# Mutating a minibinder against a Verrucomicrobiales peroxiredoxin

The surface in question lay on a peroxiredoxin from a Verrucomicrobiales bacterium, where a helical face runs alongside the protein's C-terminal strand. A 79-residue minibinder covered it with its third and fourth helices and the loop between them. All the structures and binding outcomes here came from computation, and none was measured.

Target sequence: MAEPEVKNRKPRLLILIDSDPRTSPRPAEALRVAGGIGVWEQVQVSVVLRHAASWAYSANAEGLKGGRMFRQFIGMVRESGGEVYVQASEETMQVIDAETLMQRNLKDSRLAELAAGADYLMRF

Starting binder: DEKREIFEEIERKAFKFMDGRESRAELEKWLREKFKKHGISEEDVERFIRFVDLLKGFWSHDRLKQVLQIMLDVIFPNA

Co-folded model of the target and the binder:
């Protein structure tokens, strides 16, 4: 076999989460997937918590399906070079800290750029 | 094609494990033999097994299939 090809960049995975973590287990399951893939360090993972899903960044995680594990999985994604963004709603803007909104709240145009650059796309 | 058939076989094994129809030891043994035939590093085998174990109990099989296909695509390049 010829020598392995040199990779210029990691494959990119975009995970879109639309479901509400207050009523659905899907957001926590999606973040578990994102964290698990991210620590493998062979896939660049970006997560976008859209609208109701952005409750995952709320200060009171105890009311969420998945509870305290959200912060752990978000941390795992970031430690491996990925990111967890939001598209906050009017409601969730009131419960997400200002730094997260300044750094991670995406406009649609930025989301479109992420989607265009993704090698894989999943929705939850 | 041959790559598709390999992925489907591995997916069936992983789903048997995730559904509780196969032990972790049985899955590990089978995967090590399968991946060795295709030159996959022991490190990648260990990571794949841990990843499958992490996903045990997922409620949506369609999403699990997508995740497994991504991981296998990364492990099995176009060679």
């Amino acid at each position: 076999m010829a020598e392995p090809e040199v990779k210029n960049r990691k494959p990119r995975l975009l995970i879109l989460i639309d479901s509400d973590p207050r009523t659905s287990p899907r957001p926590a399951e999606a973040l578990r997937v994102a964290g698990g893939i991210g620590v493998w360090e062979q896939v660049q993972v970006s997560v976008v918590l859209r609208h109701a899903a952005s409750w995952a960044y709320s200060a009171n995680a105890e009311g969420l399906k998945g509870g305290r594990m959200f912060r752990q999985f978000i941390g795992m994604v970031r430690e491996s070079g990925g990111e967890v963004y939001v598209q906050a709603s009017e409601e969730t803007m009131q419960v997400i800290d200002a730094e997260t909104l300044m750094q991670r709240n995406l406009k649609d145009s930025r989301l479109a750029e992420l989607a265009a650059g993704a090698d894989y796309l999943m929705r939850f | 094609d041959e790559k598709r058939e390999i992925f489907e076989e591995i997916e069936r094994k992983a789903f048997k494990f995730m559904d509780g129809r196969e032990s972790r030891a049985e899955l590990e043994k089978w995967l090590r033999e399968k991946f060795k035939k295709h030159g996959i590093s022991e490190e990648d085998v260990e990571r794949f097994i841990r990843f499958v174990d992490l996903l045990k109990g997922f409620w949506s099989h369609d999403r699990l299939k997508q995740v497994l296909q991504i991981m296998l695509d990364v492990i099995f390049p176009n060679a």

Each mutant was built from the best design so far, called the reference, and compared with it.

## 1. Val67 to tyrosine

The first mutant had tyrosine in place of Val67, a fourth-helix residue that rested against the target's Val33 and Met122. In the prediction, this seemed to diminish affinity, and it was dropped. The mutant had no reliable pose to inspect, but a large aromatic ring may simply not fit between the target's helix and strand.

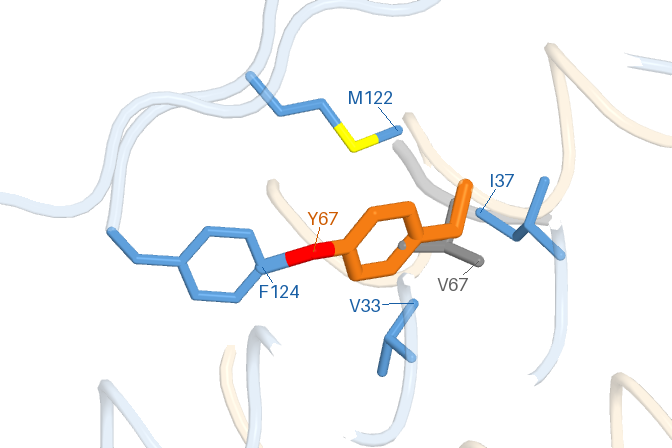
Tyrosine (orange) in place of Val67 (gray), with the target's Val33, Ile37, Met122 and Phe124 in blue. Dashes in these pictures mark polar contacts in a single prediction; the text goes by what most predictions agree on, which may be fewer bonds.

## 2. Ile70 to valine

Next came valine in place of Ile70, which lay against the target's Tyr120 and Met122 from the fourth helix. In silico, affinity came out about the same, so the reference stood. Valine kept Tyr120 but lost Met122, while the binder's Trp59 picked up the target's Phe124 and its Asp73 packed against Tyr120. Those gains may have offset the shorter reach.

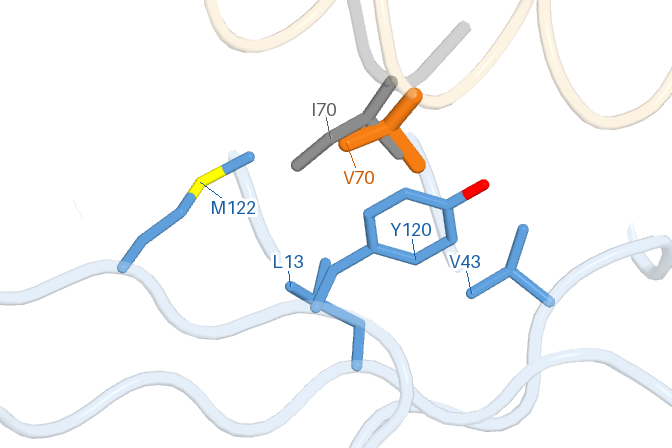
Valine in place of Ile70, near the target's Leu13, Val43, Tyr120 and Met122.

## 3. Phe58 to leucine, Val67 to glutamate

This mutant had leucine in place of Phe58 and glutamate in place of Val67. From the binder's loop, Phe58 had touched the target's Glu29, Arg32, Val33 and Phe124, while Val67 had met Val33 and Met122. For predicted binding, the pair was detrimental and was discarded. No dependable pose emerged. Burying a charge among hydrophobic residues is usually costly, but neither mutation was tested alone.

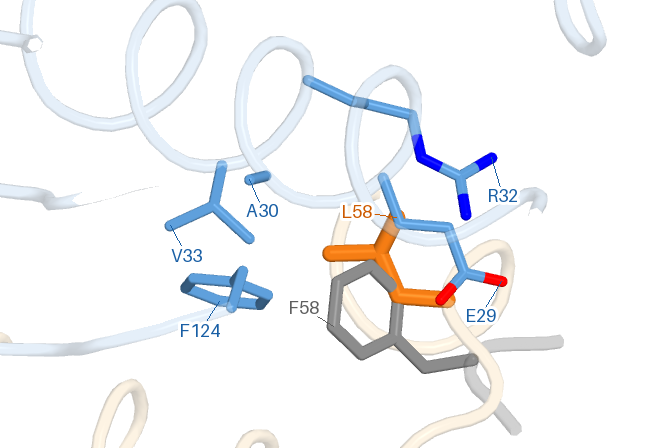
Leucine in place of Phe58, overlaid on the earlier pose, with the target's Glu29, Arg32, Val33 and Phe124.

## 4. Leu55 to valine

Valine went in place of Leu55, a third-helix residue that only grazed the target's Val33. This seemed to weaken modelled affinity and was not kept. The pose became uncertain, and so faint a contact hardly explains why. Valine suits helices less well than leucine, so the cost may have fallen on the binder's own fold.

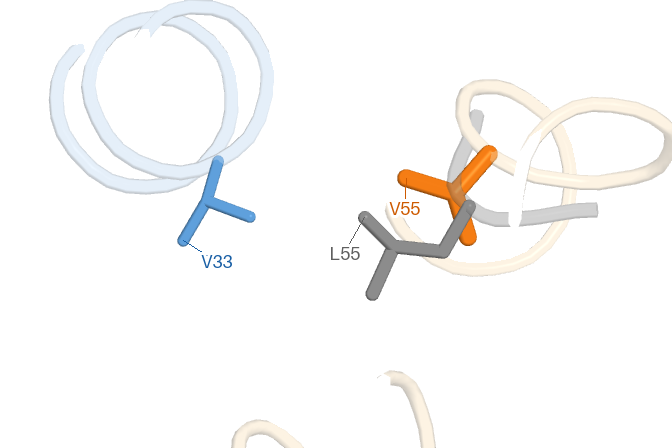
Valine in place of Leu55, beside the target's Val33.

## 5. Phe51 to alanine, Asp73 to glutamate

Here alanine stood in place of Phe51, and glutamate in place of Asp73. Phe51, in the third helix, had covered the target's Gly36 and Ile37, and Asp73, in the fourth, had hydrogen-bonded to its Tyr120. In silico, the pair did not appreciably alter affinity, and neither was adopted. Alanine reached only Gly36, and glutamate merely brushed Tyr120. A new salt bridge from the binder's Arg47 to the target's Glu41 may have compensated.

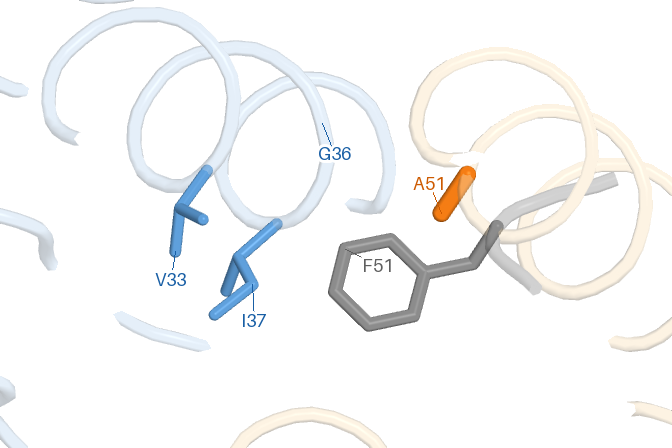
Alanine in place of Phe51, facing the target's Val33, Gly36 and Ile37.

## 6. Phe51 to leucine

This time leucine went in place of Phe51, over the target's Gly36 and Ile37. For computed binding, the mutation was neutral, and phenylalanine stayed. Leucine touched Gly36 and Trp40. Elsewhere, the binder's Ile70 gained the target's Leu13 and its Met71 lost Ile37, suggesting that the hydrophobic packing had rearranged without improving.

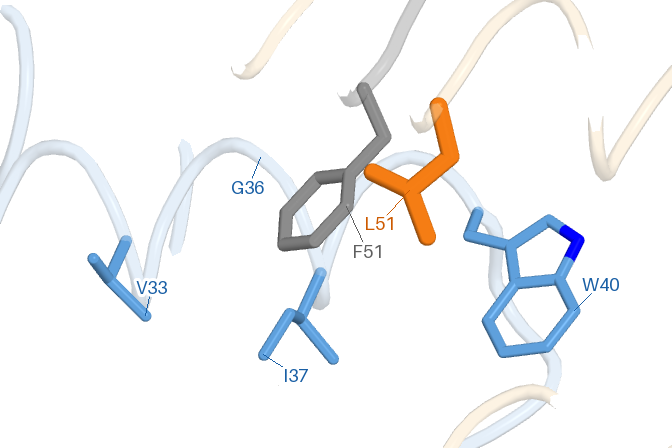
Leucine in place of Phe51, with the target's Val33, Gly36, Ile37 and Trp40.

## 7. Arg47 to lysine

Lysine was tried in place of Arg47, which leaned on the target's Trp40 from the third helix. Predicted affinity seemed to remain intact, and the reference did not change. Lysine leaned on the same ring, as might be expected of another long, positively charged side chain.

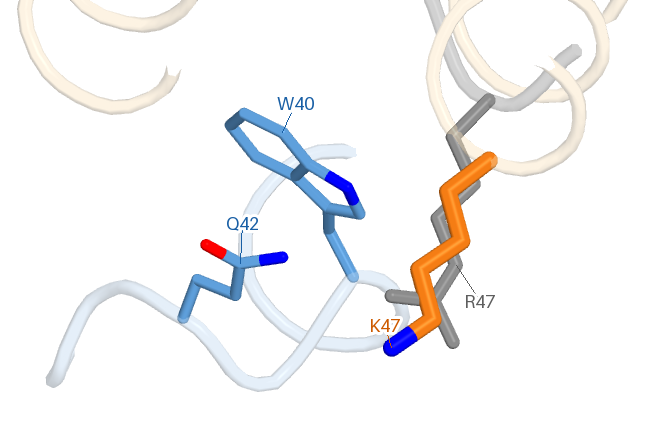
Lysine in place of Arg47, near the target's Trp40 and Gln42.

## 8. Leu54 to phenylalanine, Ser60 to aspartate

This mutant carried phenylalanine in place of Leu54 and aspartate in place of Ser60. Leu54, in the third helix, had packed against the target's Arg32, while Ser60, in the loop, had no lasting contact. In silico, the pair raised affinity, and the mutant became the reference.

Phe54 spread across the target's Arg32, Gly36 and Met76 and made a backbone hydrogen bond to Arg32. Asp60 showed no steady contact in this model. The binder's Met71 lost Ile37, and its Arg63 came near the target's like-charged Arg26. The ring's wider coverage offered a plausible reason for the gain, though this mutant could not separate the two mutations.

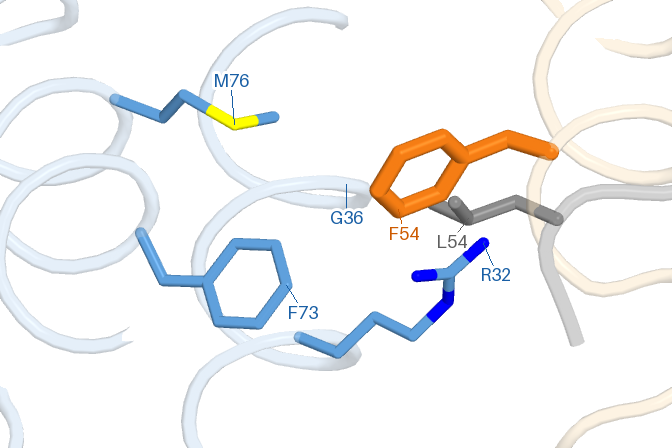
Phenylalanine in place of Leu54, with the target's Arg32, Gly36, Phe73 and Met76.

## 9. Val67 to alanine

Alanine went in place of Val67, which now touched the target's Val33, Ile37 and Met122. For predicted binding, this was beneficial, and it was carried forward. Alanine still reached Val33 and Met122. The binder's Met71 regained Ile37, and its Trp59 added packing on the target's Pro25 and a backbone hydrogen bond to Glu29. A small, helix-friendly residue probably let the binder settle closer, consistent with the setback from tyrosine here.

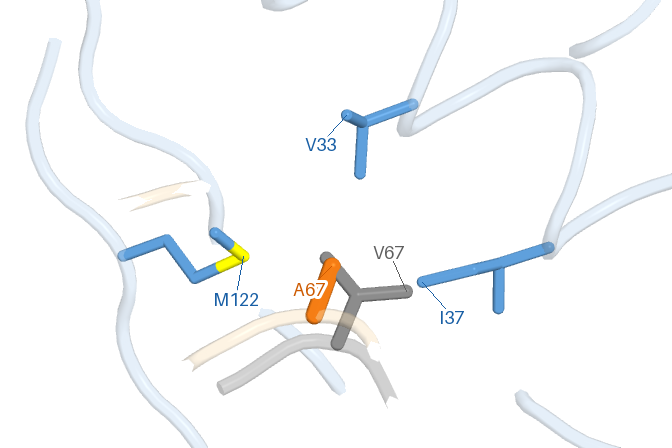
Alanine in place of Val67, among the target's Val33, Ile37 and Met122.

## 10. Phe58 to methionine

The loop received methionine in place of Phe58, which in this reference lay on the target's Glu29 and Val33. The mutation seemed to enhance modelled affinity and joined the reference. Methionine kept both partners, while the binder's Phe54 showed its backbone hydrogen bond to Arg32 again and Met71 slipped off Ile37. These contacts explain little, though a flexible chain may fit here more easily than a ring.

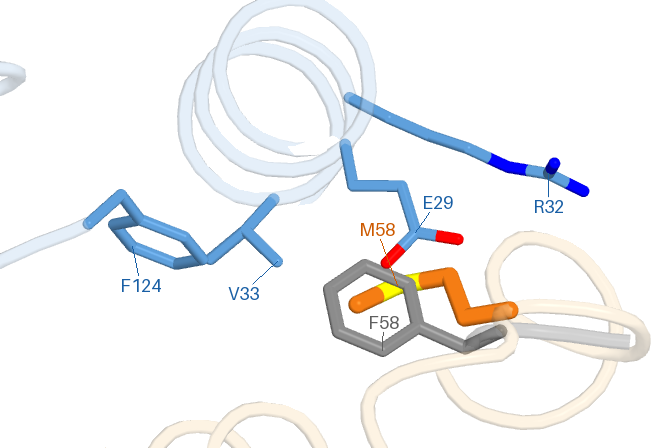
Methionine in place of Phe58, with the target's Glu29, Arg32, Val33 and Phe124.

## 11. Asp60 to valine

Valine was put in place of Asp60, which by now formed a salt bridge with the target's Arg26 and a backbone hydrogen bond to its Glu29. In silico, this lowered affinity, so aspartate remained. Valine packed on both residues and kept the backbone bond, but could not pair charges. The binder's Trp59 also lost Pro25 and Arg26, and Leu55 lost Arg32. The salt bridge had probably helped hold the loop down.

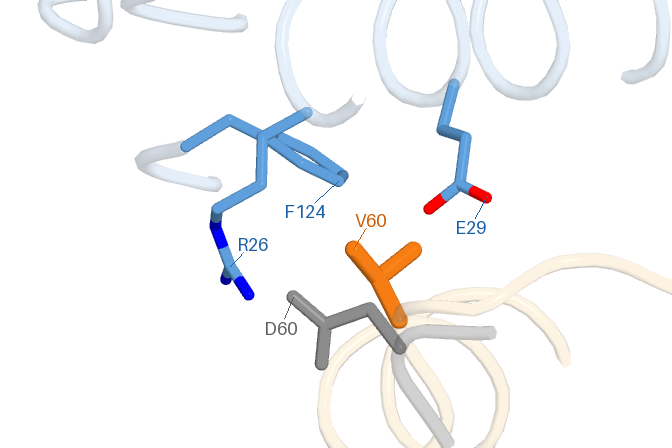
Valine in place of Asp60, near the target's Arg26, Glu29 and Phe124.

## 12. Phe54 to tyrosine

Tyrosine stood in place of Phe54, which covered the target's Arg32, Gly36, Phe73 and Met76 and bonded to Arg32 through the backbone. For computed binding, the swap was neutral and was not adopted. Tyrosine added a hydrogen bond to the backbone of Arg32 but lost Phe73, and the binder's Ala67 let go of Val33. The polar gain and packing losses may have cancelled.

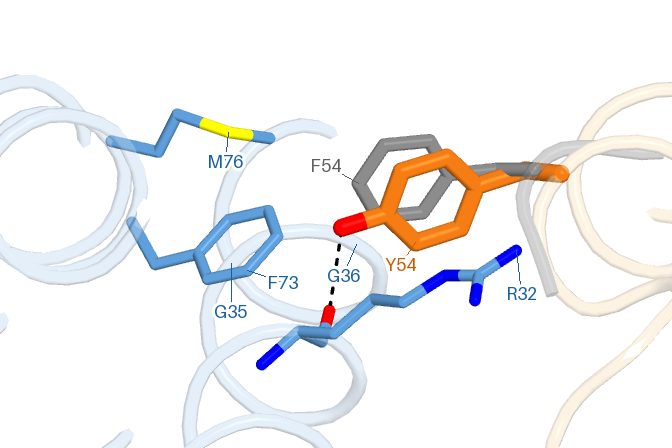
Tyrosine in place of Phe54, with the target's Arg32, Gly35, Gly36, Phe73 and Met76.

## 13. Arg47 to valine

This mutant had valine in place of Arg47, still resting on the target's Trp40. It seemed to enhance predicted affinity and became the reference. Valine stayed on Trp40, while the binder's Met58 gained the target's Arg32 and its Met71 recovered Ile37. Since lysine had made no difference, a compact hydrophobic group probably suited the tryptophan better than a long, charged one.

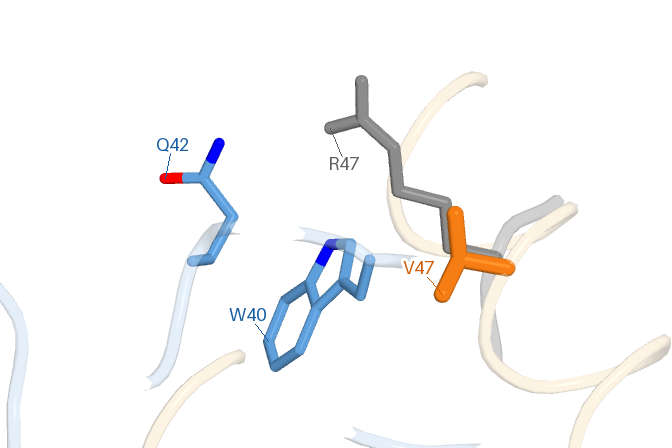
Valine in place of Arg47, near the target's Trp40 and Gln42.

## 14. Met71 to valine

In the fourth helix, valine went in place of Met71, which touched the target's Ile37 and Trp40. In silico, affinity was about unchanged, and methionine was retained. Valine reached both partners, so methionine's extra length appeared unnecessary.

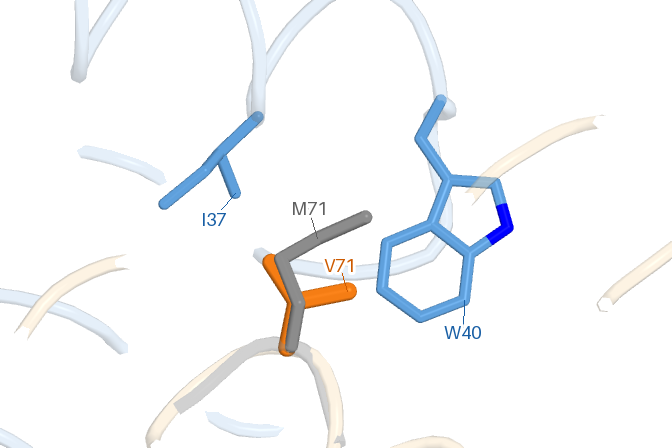
Valine in place of Met71, against the target's Ile37 and Trp40.

## 15. Phe51 to leucine

Leucine in place of Phe51 was tried on the current reference, where the ring still covered the target's Gly36 and Ile37. For modelled binding, it was again neutral and was left out. Leucine kept both contacts, and the binder's Gln66 gained packing on the target's Met122 and a hydrogen bond to the backbone of Leu121. The position apparently did not require a ring.

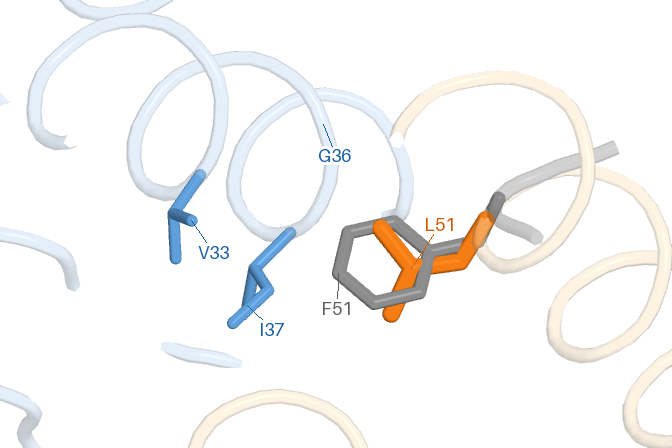
Leucine in place of Phe51, facing the target's Val33, Gly36 and Ile37.

## 16. Arg4 to glutamate

Glutamate went in place of Arg4, a first-helix residue with no persistent target contact. The mutation seemed to leave predicted affinity intact and was not kept. Glutamate found no partner either, so the charge reversal was probably too remote to matter.

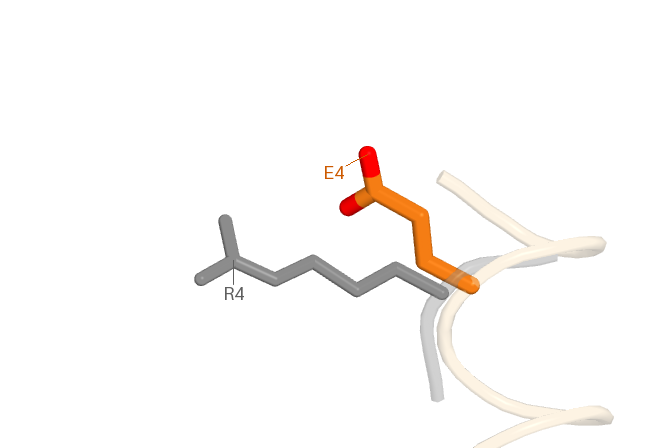
Glutamate in place of Arg4, with no target residue close enough to draw.

## 17. Arg63 to aspartate

Aspartate was tried in place of Arg63, which reached from the fourth helix to pack on the target's Met122 and Phe124 and hydrogen-bond to the backbone of Arg123. In silico, this lowered affinity, and arginine stayed. Aspartate kept Phe124 and formed a salt bridge with the target's Arg26, but lost Met122 and the backbone bond. The binder's Trp59 also lost Arg26. Arginine's hold on the strand was probably worth more than the new charge pair.

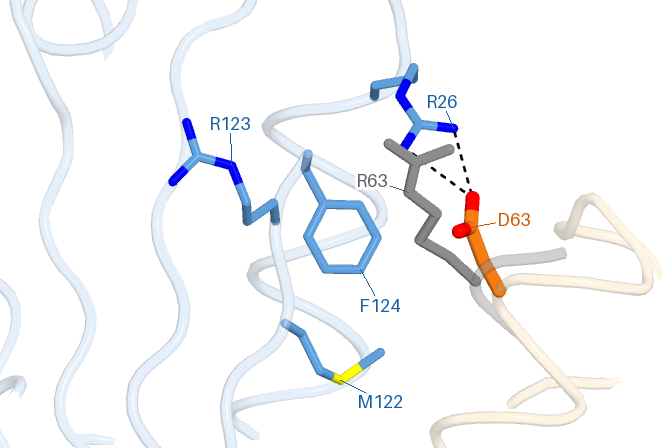
Aspartate in place of Arg63, with the target's Arg26, Met122, Arg123 and Phe124.

## 18. Val74 to threonine

Threonine went in place of the binder's Val74, which nestled among the target's Pro11, Trp40, Val43 and Tyr120. For predicted binding, this was detrimental, and valine was retained. Threonine held only Trp40 and Val43. The two side chains are nearly the same shape, so the likely cost was a hydroxyl in a hydrophobic pocket.

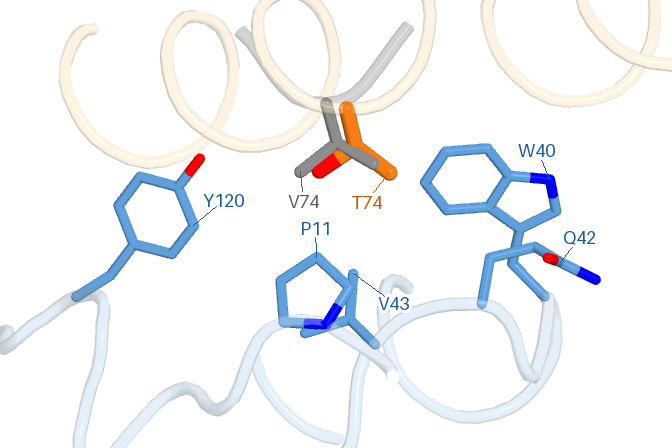
Threonine in place of Val74, among the target's Pro11, Trp40, Gln42, Val43 and Tyr120.

## 19. Phe54 to leucine

Leucine returned in place of Phe54, whose ring spanned the target's Arg32, Gly36, Phe73 and Met76. This seemed to diminish computed affinity and was set aside. Leucine kept Arg32, including the backbone bond, and Phe73, but lost Gly36 and Met76. With tyrosine tolerated, this isolated reversal suggested that an aromatic ring mattered, probably because it could lie flat over the glycine.

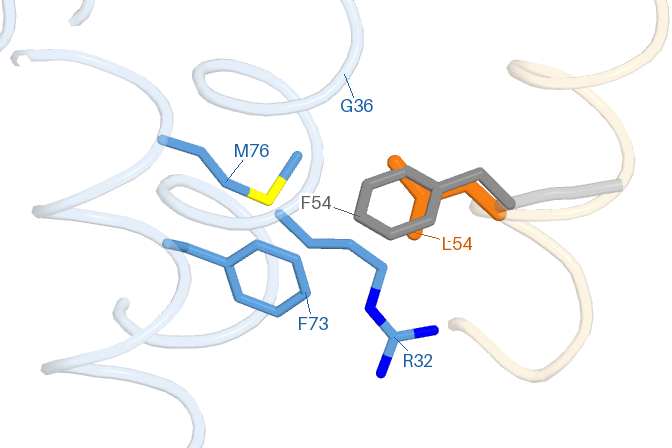
Leucine in place of Phe54, with the target's Arg32, Gly36, Phe73 and Met76.

## What this target wants from a binder

The best design was mutant 13, carrying Val47, Phe54, Met58, Asp60 and Ala67. It had a confidently modelled interface and was predicted to bind far better than the starting design.

Final binder: DEKREIFEEIERKAFKFMDGRESRAELEKWLREKFKKHGISEEDVEVFIRFVDFLKGMWDHDRLKQALQIMLDVIFPNA

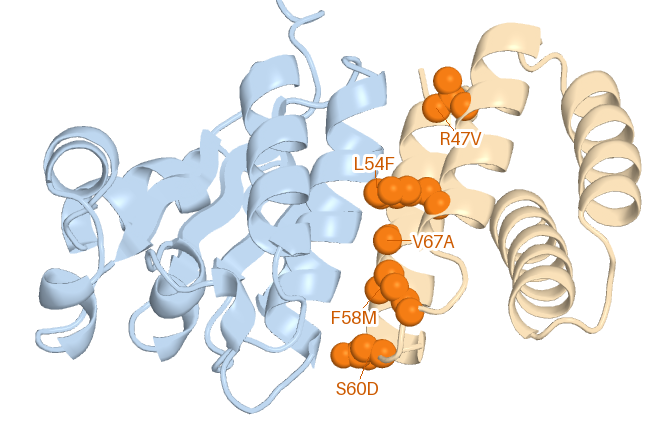
The final complex, with the target in pale blue, the binder in pale orange and the mutated side chains as orange spheres.

The predictions favored hydrophobic side chains sized to each site. That meant an aromatic ring at binder position 54 over the target's Gly36 and Met76, a small alanine at 67 against Val33, and methionine at 58 beside Glu29 and Val33. Around the target's Trp40, they favored valine at both 47 and 74.

Among polar contacts, they favored the binder's Asp60 paired with the target's Arg26, and its Arg63 bonded to the backbone of Arg123. Binder positions 51, 70 and 71 tolerated smaller hydrophobic residues, though without predicted gain.

The changes to avoid, by these predictions, were a bulky ring at 67, a hydroxyl at 74, valine at 55 or 60, leucine at 54 and aspartate at 63. Glutamate at 67 was also suspect, although it was only tested alongside another mutation.